The target was a bacterial cupin domain-containing protein.

Target sequence: MIAIHAHEQHDQDGHFMLVPDELEWEPVASMGEGAKIAHIEGDLSEEEPFTFRLKMEPGYKIKPHIHPEYERVTVISGTLHFAHGKEFDRDKTRKLPQGSLAIMPPGDPMFGYVEEETVIQLHGNGPWGIEYIDEADDPRIAGR

Starting binder: GPMTREERADRREFQRIFLKLYRMMAKVETREDLRRAEELAREFKELSEKLGKGFVYDYVERELRRLAEELQ

Backbone model:
């Protein structure tokens, strides 16, 4: 698998290049069905640089949430409808097409949605995690 | 408008404490670990409310409660 070798090479050598076809998409528990993650750099549980991509299927809603550290989001493809706020409201979102950037400070709430398949790249220093404002929105504990 | 110097300092302290709590909670294994996190959380509550970010403290309190239940 080319993507596995490319990922490992970056971690070992510090120099890294990849093309999109090398990415390996896998489930991401914190976002549940309709979203996938492709790891690129770093252990998301550790205090170290990270890079990864998220792919969201048409109609996916990013429920109101916070992060423990700064998160920098670049829209790679598609369009991200995104806003600050503690309550989901489609009318308050800003349309962020391909090439757009958003930065989320620790503890600032954000939400959004996509209408088409959308890929974003996330960059920062860890730890990275999604902590939902409404516990019922958390797919990791759904059914409790 | 633009944040004042005091507001920027409060935001930095809020972010520092939140990250520390986040890390402490991830590593709770004993009741002493939990007690230390709860102590810091009490300090965090006041700052969170000052900044209009009480919902972040609500998350912290919720997580601490879950951890306490796991230790029983």
């Amino acid at each position: 698998m080319i993507a596995i070798h490319a990922h490992e090479q970056h971690d070992q050598d510090g120099h890294f290049m990849l093309v999109p076809d090398e990415l390996e998409w896998e489930p991401v528990a914190s976002m549940g069905e309709g979203a996938k993650i492709a790891h690129i750099e770093g252990d998301l549980s550790e205090e170290e640089p990270f890079t990864f991509r998220l792919k969201m299927e048409p109609g996916y809603k990013i429920k109101p949430h916070i992060h423990p550290e700064y998160e920098r989001v670049t829209v790679i493809s598609g369009t991200l409808h995104f806003a600050h706020g503690k309550e989901f409201d489609r009318d308050k979102t800003r349309k962020l097409p391909q090439g757009s950037l958003a930065i989320m400070p620790p503890g600032d709430p954000m939400f959004g949605y996509v209408e088409e398949e959308t890929v974003i790249q996330l960059h920062g220093n860890g730890p990275w995690g999604i902590e939902y404002i409404d516990e019922a929105d958390d797919p990791r504990i759904a059914g409790r | 408008g633009p944040m004042t110097r005091e507001e920027r300092a409060d935001r930095r302290e809020f972010q520092r404490i939140f990250l520390k709590l986040y890390r402490m909670m991830a590593k709770v294994e004993t009741r002493e670990d939990l007690r230390r996190a709860e102590e810091l959380a009490r300090e965090f509550k006041e700052l969170s409310e000052k900044l209009g970010k009480g919902f972040v403290y609500d998350y912290v309190e919720r997580e601490l409660r879950r951890l306490a239940e796991e230790l029983q």

All structures were computed, and any gain or loss of binding was judged by calculation rather than measured.

## Design 1

When Ala9→Glu, Leu19→Arg and Met25→Leu were modeled, the complex was destabilized, with no reliable placement of the binder. Of these first-helix positions, only Leu19 had steadily touched the target, resting against its Glu69 and Pro127. Losing that nonpolar contact was a plausible cause, and the starting binder remained the current lead.

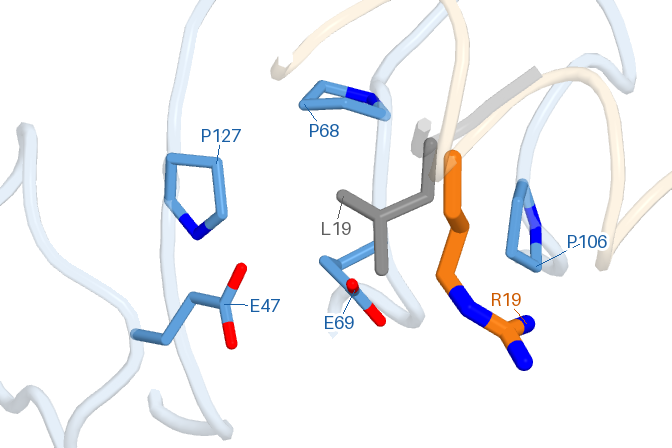
Leu19→Arg near target Glu69 and Pro127, with the old side chain gray, the new one orange and the target's residues blue. The close-ups each come from a single predicted structure, whose polar contacts are dashed; the discussion ignores those that don't recur across predictions.

## Design 2

With Phe14→Ile and Phe18→Leu, the binder was predicted to be a looser partner. Phe18 had lain against target Ile66, Pro68 and Gly107, but leucine reached only Gly107. Ile14 lost the faint contact with target Pro106 and Gly107. The binder also sat differently, suggesting that the aromatic rings had helped seat it.

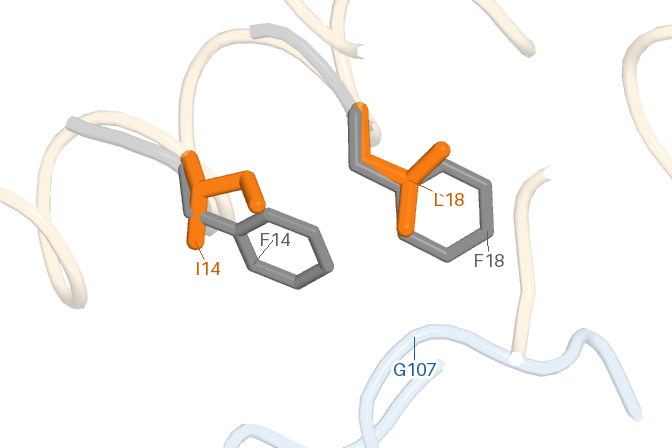
Phe18→Leu and Phe14→Ile near target Gly107, with the old binder laid onto the new pose.

## Design 3

The binder was altered by Leu19→Met and Lys53→Trp. Its predicted grip loosened sharply, and no dependable complex emerged. Tryptophan could not keep the salt bridge from third-helix Lys53 to target Asp108, while methionine put a more flexible chain where leucine had met target Pro127. Either could have mattered.

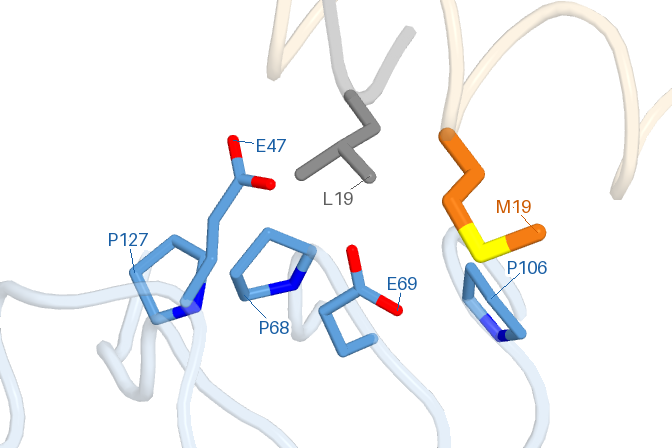
Leu19→Met beside target Pro68, Glu69 and Pro127.

## Design 4

Against the current lead, the Arg11→Met, Leu19→Ser and Arg23→Glu variant was predicted to bind far more weakly. Its placement was uncertain. The arginines had formed salt bridges to target Asp108 and Glu47, respectively. Glu23 may have been repelled by Glu47, and small, polar serine was probably a poor substitute for leucine.

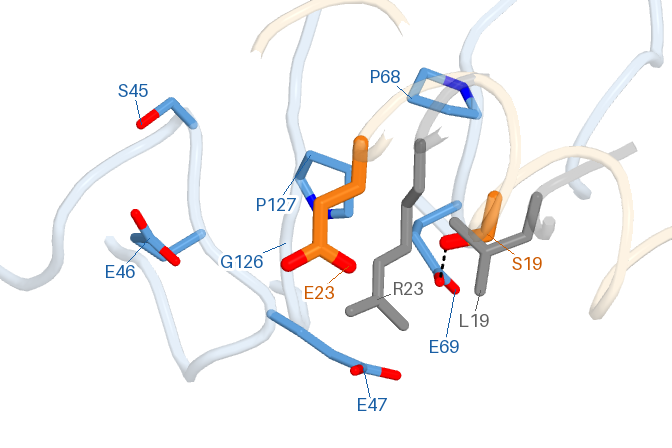
Leu19→Ser and Arg23→Glu near target Glu47, Glu69 and Pro127.

## Design 5

In the Arg11→His and Arg23→Asn variant, the computed hold on the target was stronger. His11 made no steady contact in place of the salt bridge to target Asp108, and Asn23 traded the salt bridge to target Glu47 for a hydrogen bond. The contacts did not explain the gain, though exposed salt bridges often contribute little because water competes for the charges. Both swaps were carried into the new current lead.

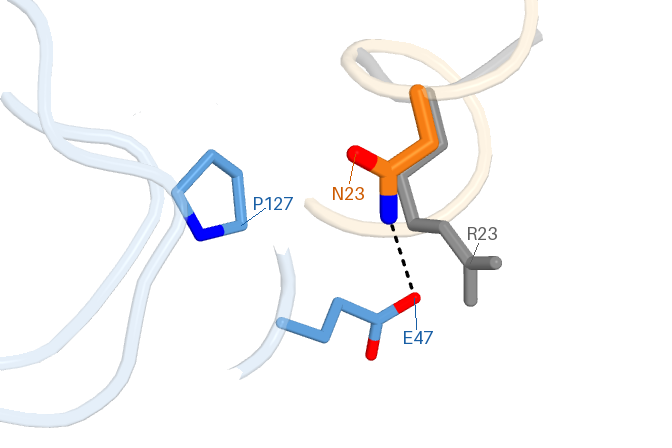
Arg23→Asn with target Glu47 and Pro127.

## Design 6

Adding Gln15→Arg, Phe18→Tyr and Tyr22→Val was expected to make binding much weaker, and the model could not settle on a complex. Gln15 had touched target Pro106, while both rings had met target Pro68. Tyr22 had also contacted target Pro127 and hydrogen-bonded to Glu131. Aromatic faces suit proline rings, and valine was probably too short to take over.

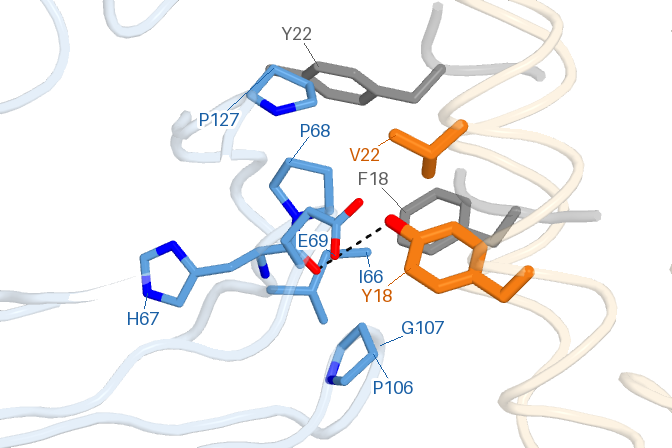
Phe18→Tyr and Tyr22→Val near target Ile66, Pro68 and Pro127.

## Design 7

Modeling Phe14→Leu, Phe18→Tyr and Arg62→Glu greatly destabilized the complex, leaving its arrangement unresolved. Arg62, on the third helix, had hydrogen-bonded to the backbone of target Tyr132 and Ile133 and leaned on Glu135. Glutamate could not donate such bonds and would bring like charges together. Tyr18 may also have pushed a hydroxyl into a largely nonpolar site.

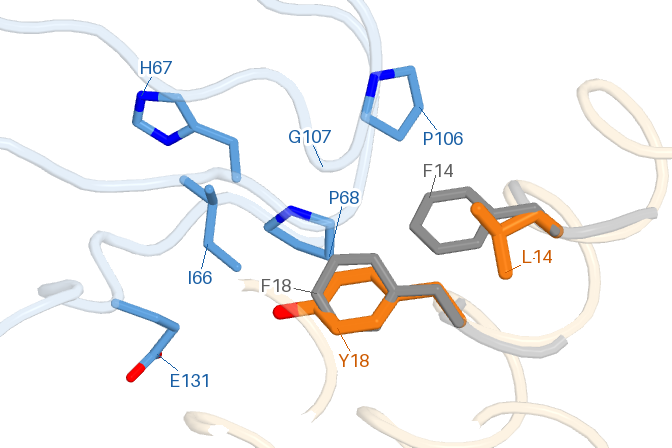
Phe18→Tyr and Phe14→Leu near target Ile66, Pro68 and Pro106, with the variant laid onto the earlier design's pose.

## Design 8

Engineering in Gln15→Glu, Leu19→Arg and Asn23→Arg made the binder a far looser partner in the prediction. Yet Glu15 gained a hydrogen bond to target Tyr70, Arg19 a salt bridge to target Glu69, and Arg23 bridges to both Glu47 and Glu69. Position 19 lost touch with target Pro127, suggesting that added charge pairs could not make up for nonpolar fit.

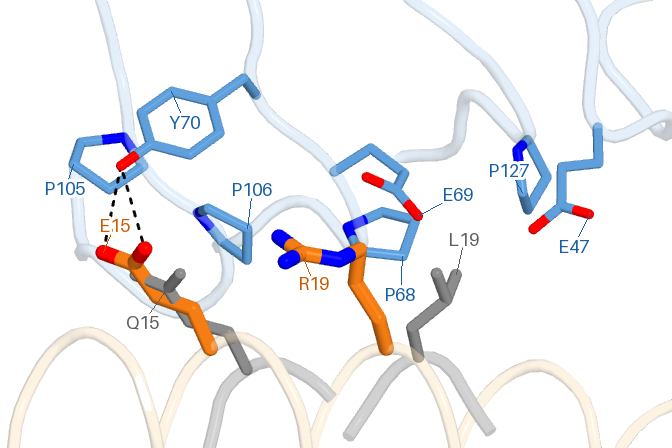
Leu19→Arg and Gln15→Glu among target Glu69, Tyr70, Pro106 and Pro127.

## Design 9

The swaps were Leu19→Pro and Tyr22→Trp. The modeled grip slackened greatly. Pro19 kept target Glu69 but lost Pro127, and proline tends to distort a helix. Trp22 spread onto target Gly129 but gave up the hydrogen bond to Glu131. Binder Gln15 and Phe18 picked up contacts, while Arg62 lost its bond to the target Tyr132 backbone.

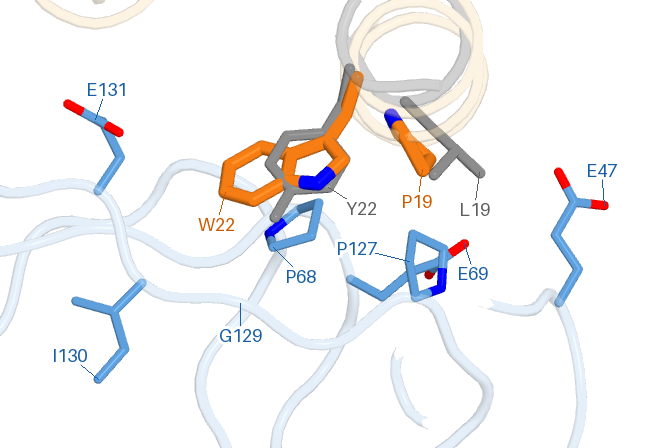
Tyr22→Trp and Leu19→Pro near target Pro68, Glu69, Pro127 and Glu131.

## Design 10

The Leu19→Ile, Lys53→Ala and Phe55→His variant was computed to bind more weakly than the current lead. Ile19 added contact with target Pro68. His55 kept phenylalanine's place against target Lys86, Pro109 and Ile133 and hydrogen-bonded to the Gly107 backbone. Ala53 gave up the salt bridge to target Asp108, although binder Arg62 gained one to Glu135. The contacts gave no clear reason for the decline.

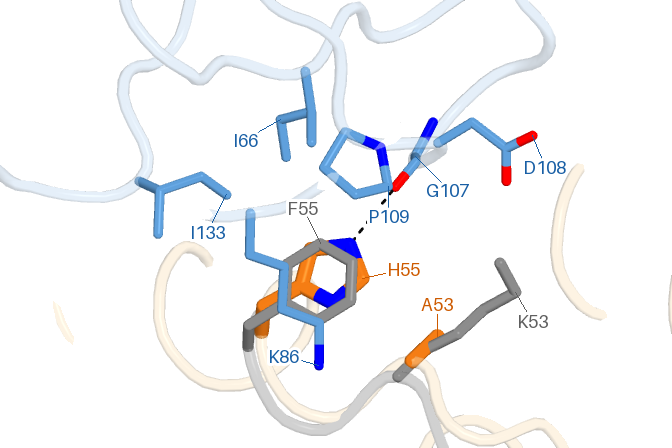
Phe55→His and Lys53→Ala near target Lys86, Gly107, Asp108 and Pro109.

## Design 11

With Glu7→Asp, Gln15→Tyr and Lys27→Arg, the predicted hold was much weaker, and no trustworthy binding mode appeared. The swaps at 7 and 27 preserved charge at positions without steady target contact. Suspicion therefore fell on Tyr15, a rigid ring where glutamine had rested against target Pro106.

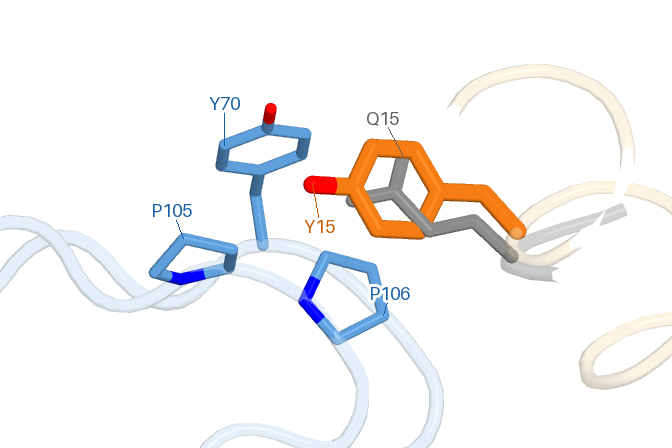
Gln15→Tyr near target Tyr70, Pro105 and Pro106.

## Design 12

Introducing Gln15→Ile, Leu19→Arg and Phe55→Tyr was expected to weaken binding severely. The binder's position was left in doubt. Tyr55 retained a ring for the site by target Pro109, but the other swaps changed the residues meeting target Pro106 and Pro127. Arginine at 19 had now accompanied a loss in several different combinations.

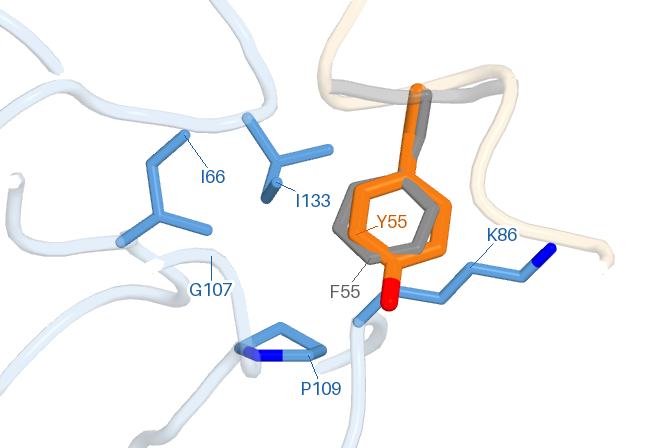
Phe55→Tyr near target Lys86, Gly107, Pro109 and Ile133.

## Design 13

When Val56→Ala and Arg62→Asn were modeled, the complex lost much of its stability and had no well-defined geometry. Val56 had touched target Ile66 and Gly107, and alanine offered less nonpolar surface. Asparagine could donate hydrogen bonds, but was probably too short to reach the target backbone as arginine had.

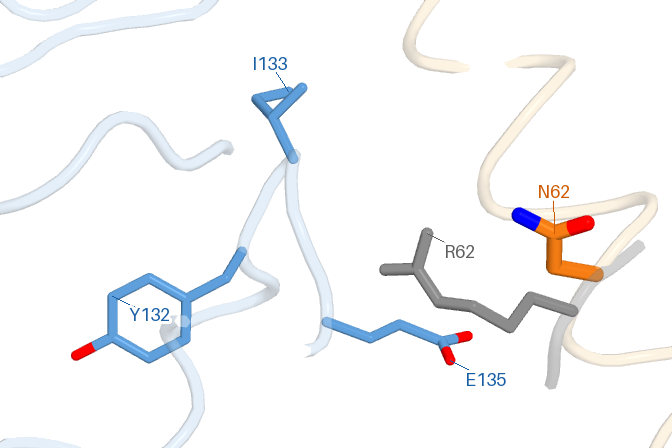
Arg62→Asn beside target Tyr132, Ile133 and Glu135.

## Design 14

Leu19→Phe with Arg62→Asn gave a much looser predicted partner, again without a convincing placement. Val56 was intact this time, which strengthened the case against shortening Arg62. Phenylalanine may also have been too bulky for leucine's spot by target Glu69 and Pro127.

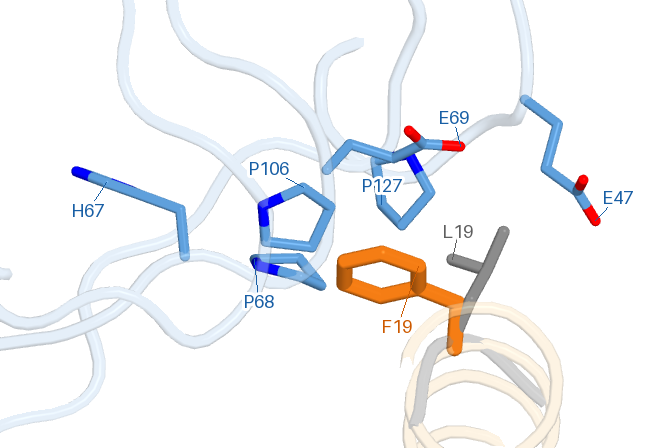
Leu19→Phe near target Glu69 and Pro127, with the variant laid onto the earlier design's pose.

## Design 15

The binder received Phe18→Met, Asn23→Leu and Phe55→Thr. Its computed grip fell steeply, and its docking was unreliable. The swaps removed the rings facing target Pro68 and Pro109, along with the side chain that hydrogen-bonded to target Glu47. Both helices probably lost some of their fit.

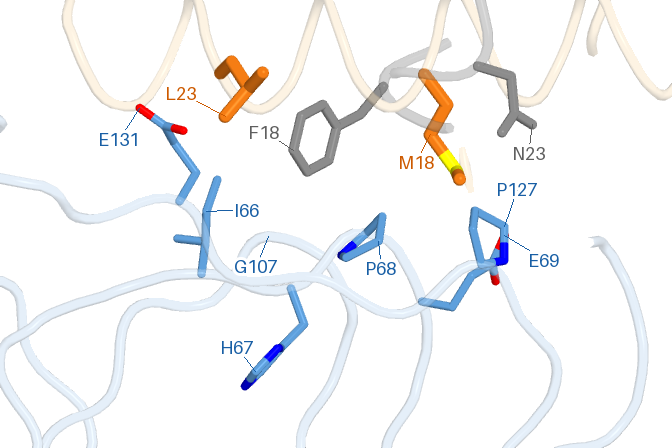
Phe18→Met and Asn23→Leu with target Ile66, Pro68, Gly107 and Pro127.

## Design 16

Compared with the current lead, the Phe14→Tyr and Arg62→Tyr variant was predicted to bind far less tightly. No credible pose explained why. Phe14 had only grazed the target, so the likelier cost was at 62, where a neutral hydroxyl replaced the charged group bonding to the backbone of target Tyr132 and Ile133.

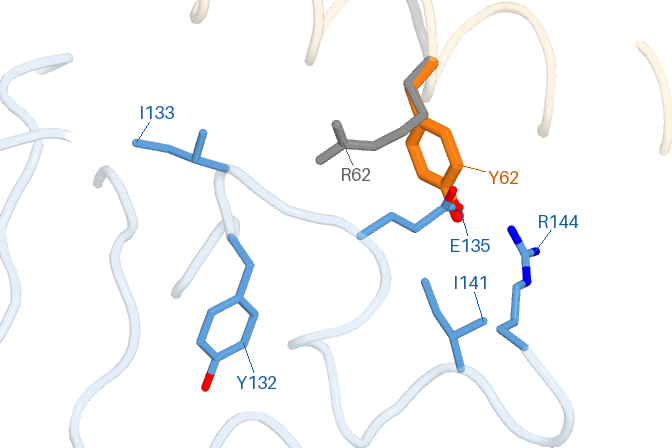
Arg62→Tyr near target Tyr132, Ile133 and Glu135, with the variant laid onto the earlier design's pose.

## Design 17

In the Phe14→Trp, Phe55→Tyr and Tyr59→Ile variant, the modeled hold was stronger. The larger Trp14 lay properly against target Pro106 and Gly107. Tyr55 kept the old ring's contacts and added a hydrogen bond to the target Gly107 backbone. Ile59 met target Ile66 and Ile133 as well as Glu131, the only residue Tyr59 had touched in the current lead.

Improved nonpolar fit apparently outweighed the loss of binder Phe18's contact with Gly107 and Tyr22's hydrogen bond to Glu131. No single swap could be credited, and Tyr55 had also appeared in the much weaker design 12. All three were carried into the new current lead.

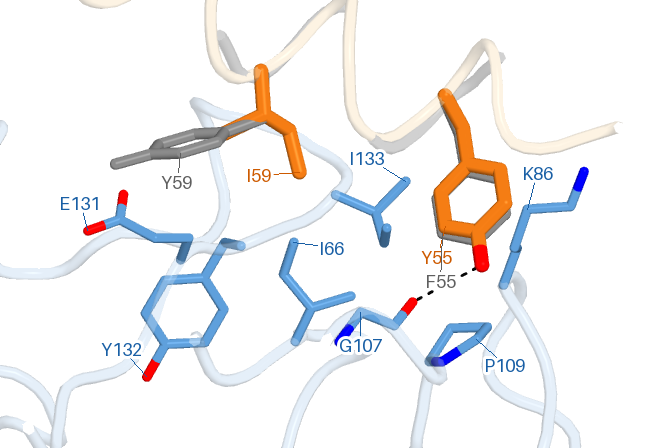
Phe55→Tyr and Tyr59→Ile among target Ile66, Gly107, Pro109 and Ile133.

## Design 18

Adding Tyr22→Trp and Arg62→Trp was expected to make binding far weaker. Trp22 extended onto target Gly129 and Ile130, but Trp62 kept only the contact with target Glu135 and lost the backbone hydrogen bonds. Binder Trp14 also left target Pro106, and binder Glu63 came close to the like-charged target Glu131. The bulkier rings may have disturbed the overall fit.

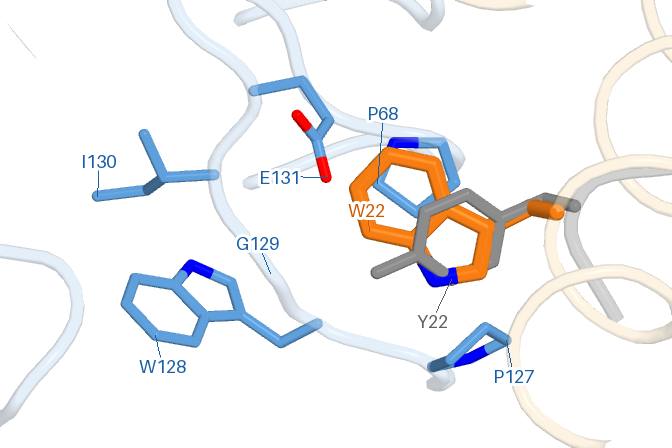
Tyr22→Trp against target Pro68, Pro127, Gly129, Ile130 and Glu131.

## Design 19

Modeling Gln15→Tyr and Asn23→Arg strongly destabilized the complex and left the binder without a secure position. Arg23 had been compatible with a defined pose in the starting binder. That pointed, as in design 11, toward tyrosine fitting poorly beside target Pro106, though the swap was never tested alone.

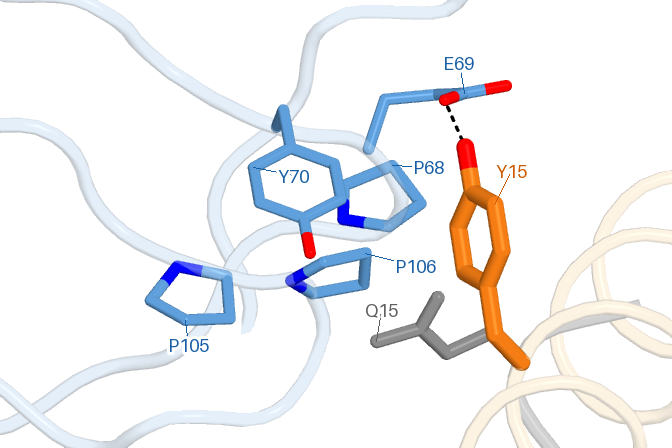
Gln15→Tyr near target Glu69, Tyr70 and Pro106.

## What the predictions favored

Design 17 was the best overall, with a confidently modeled interface and far better predicted binding than the start. It carried Arg11→His, Phe14→Trp, Arg23→Asn, Phe55→Tyr and Tyr59→Ile.

Final binder: GPMTREERADHREWQRIFLKLYNMMAKVETREDLRRAEELAREFKELSEKLGKGYVYDIVERELRRLAEELQ

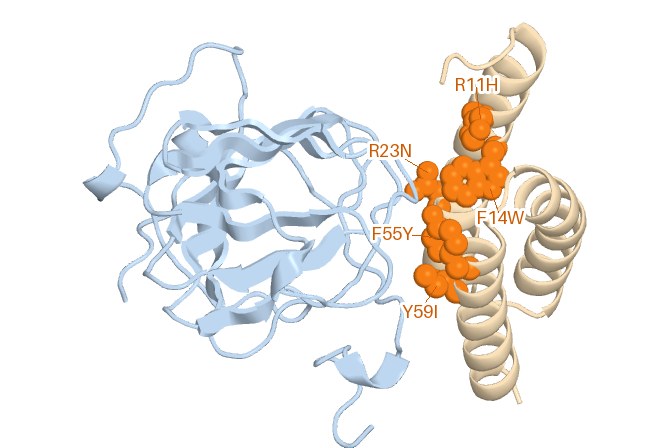
The whole final complex, with the target pale blue, the binder pale orange and the side chains that differ from the start as orange spheres.

The predictions favored aromatic and nonpolar side chains fitted against the target's proline-rich loops. On the binder's first helix, these were Trp14 at Pro106 and Gly107, Phe18 at Ile66 and Pro68, Leu19 at Glu69 and Pro127, and Tyr22 at Pro68 and Pro127. Neutral amides suited binder position 15, by Pro106, and position 23, by Glu47.

On the third helix, the models favored Tyr55, with its ring against target Pro109 and a hydrogen bond to the Gly107 backbone. Branched Val56 and Ile59 covered target Ile66, and long, positively charged Arg62 bonded to the backbone of target Tyr132 and Ile133.

Because swaps always came in groups, each preference remained an inference. Still, every design that replaced binder Gln15, Phe18, Leu19, Tyr22 or Arg62 was predicted to bind less well. The models argued against disturbing those residues, and against trading nonpolar fit for extra salt bridges to this acidic surface.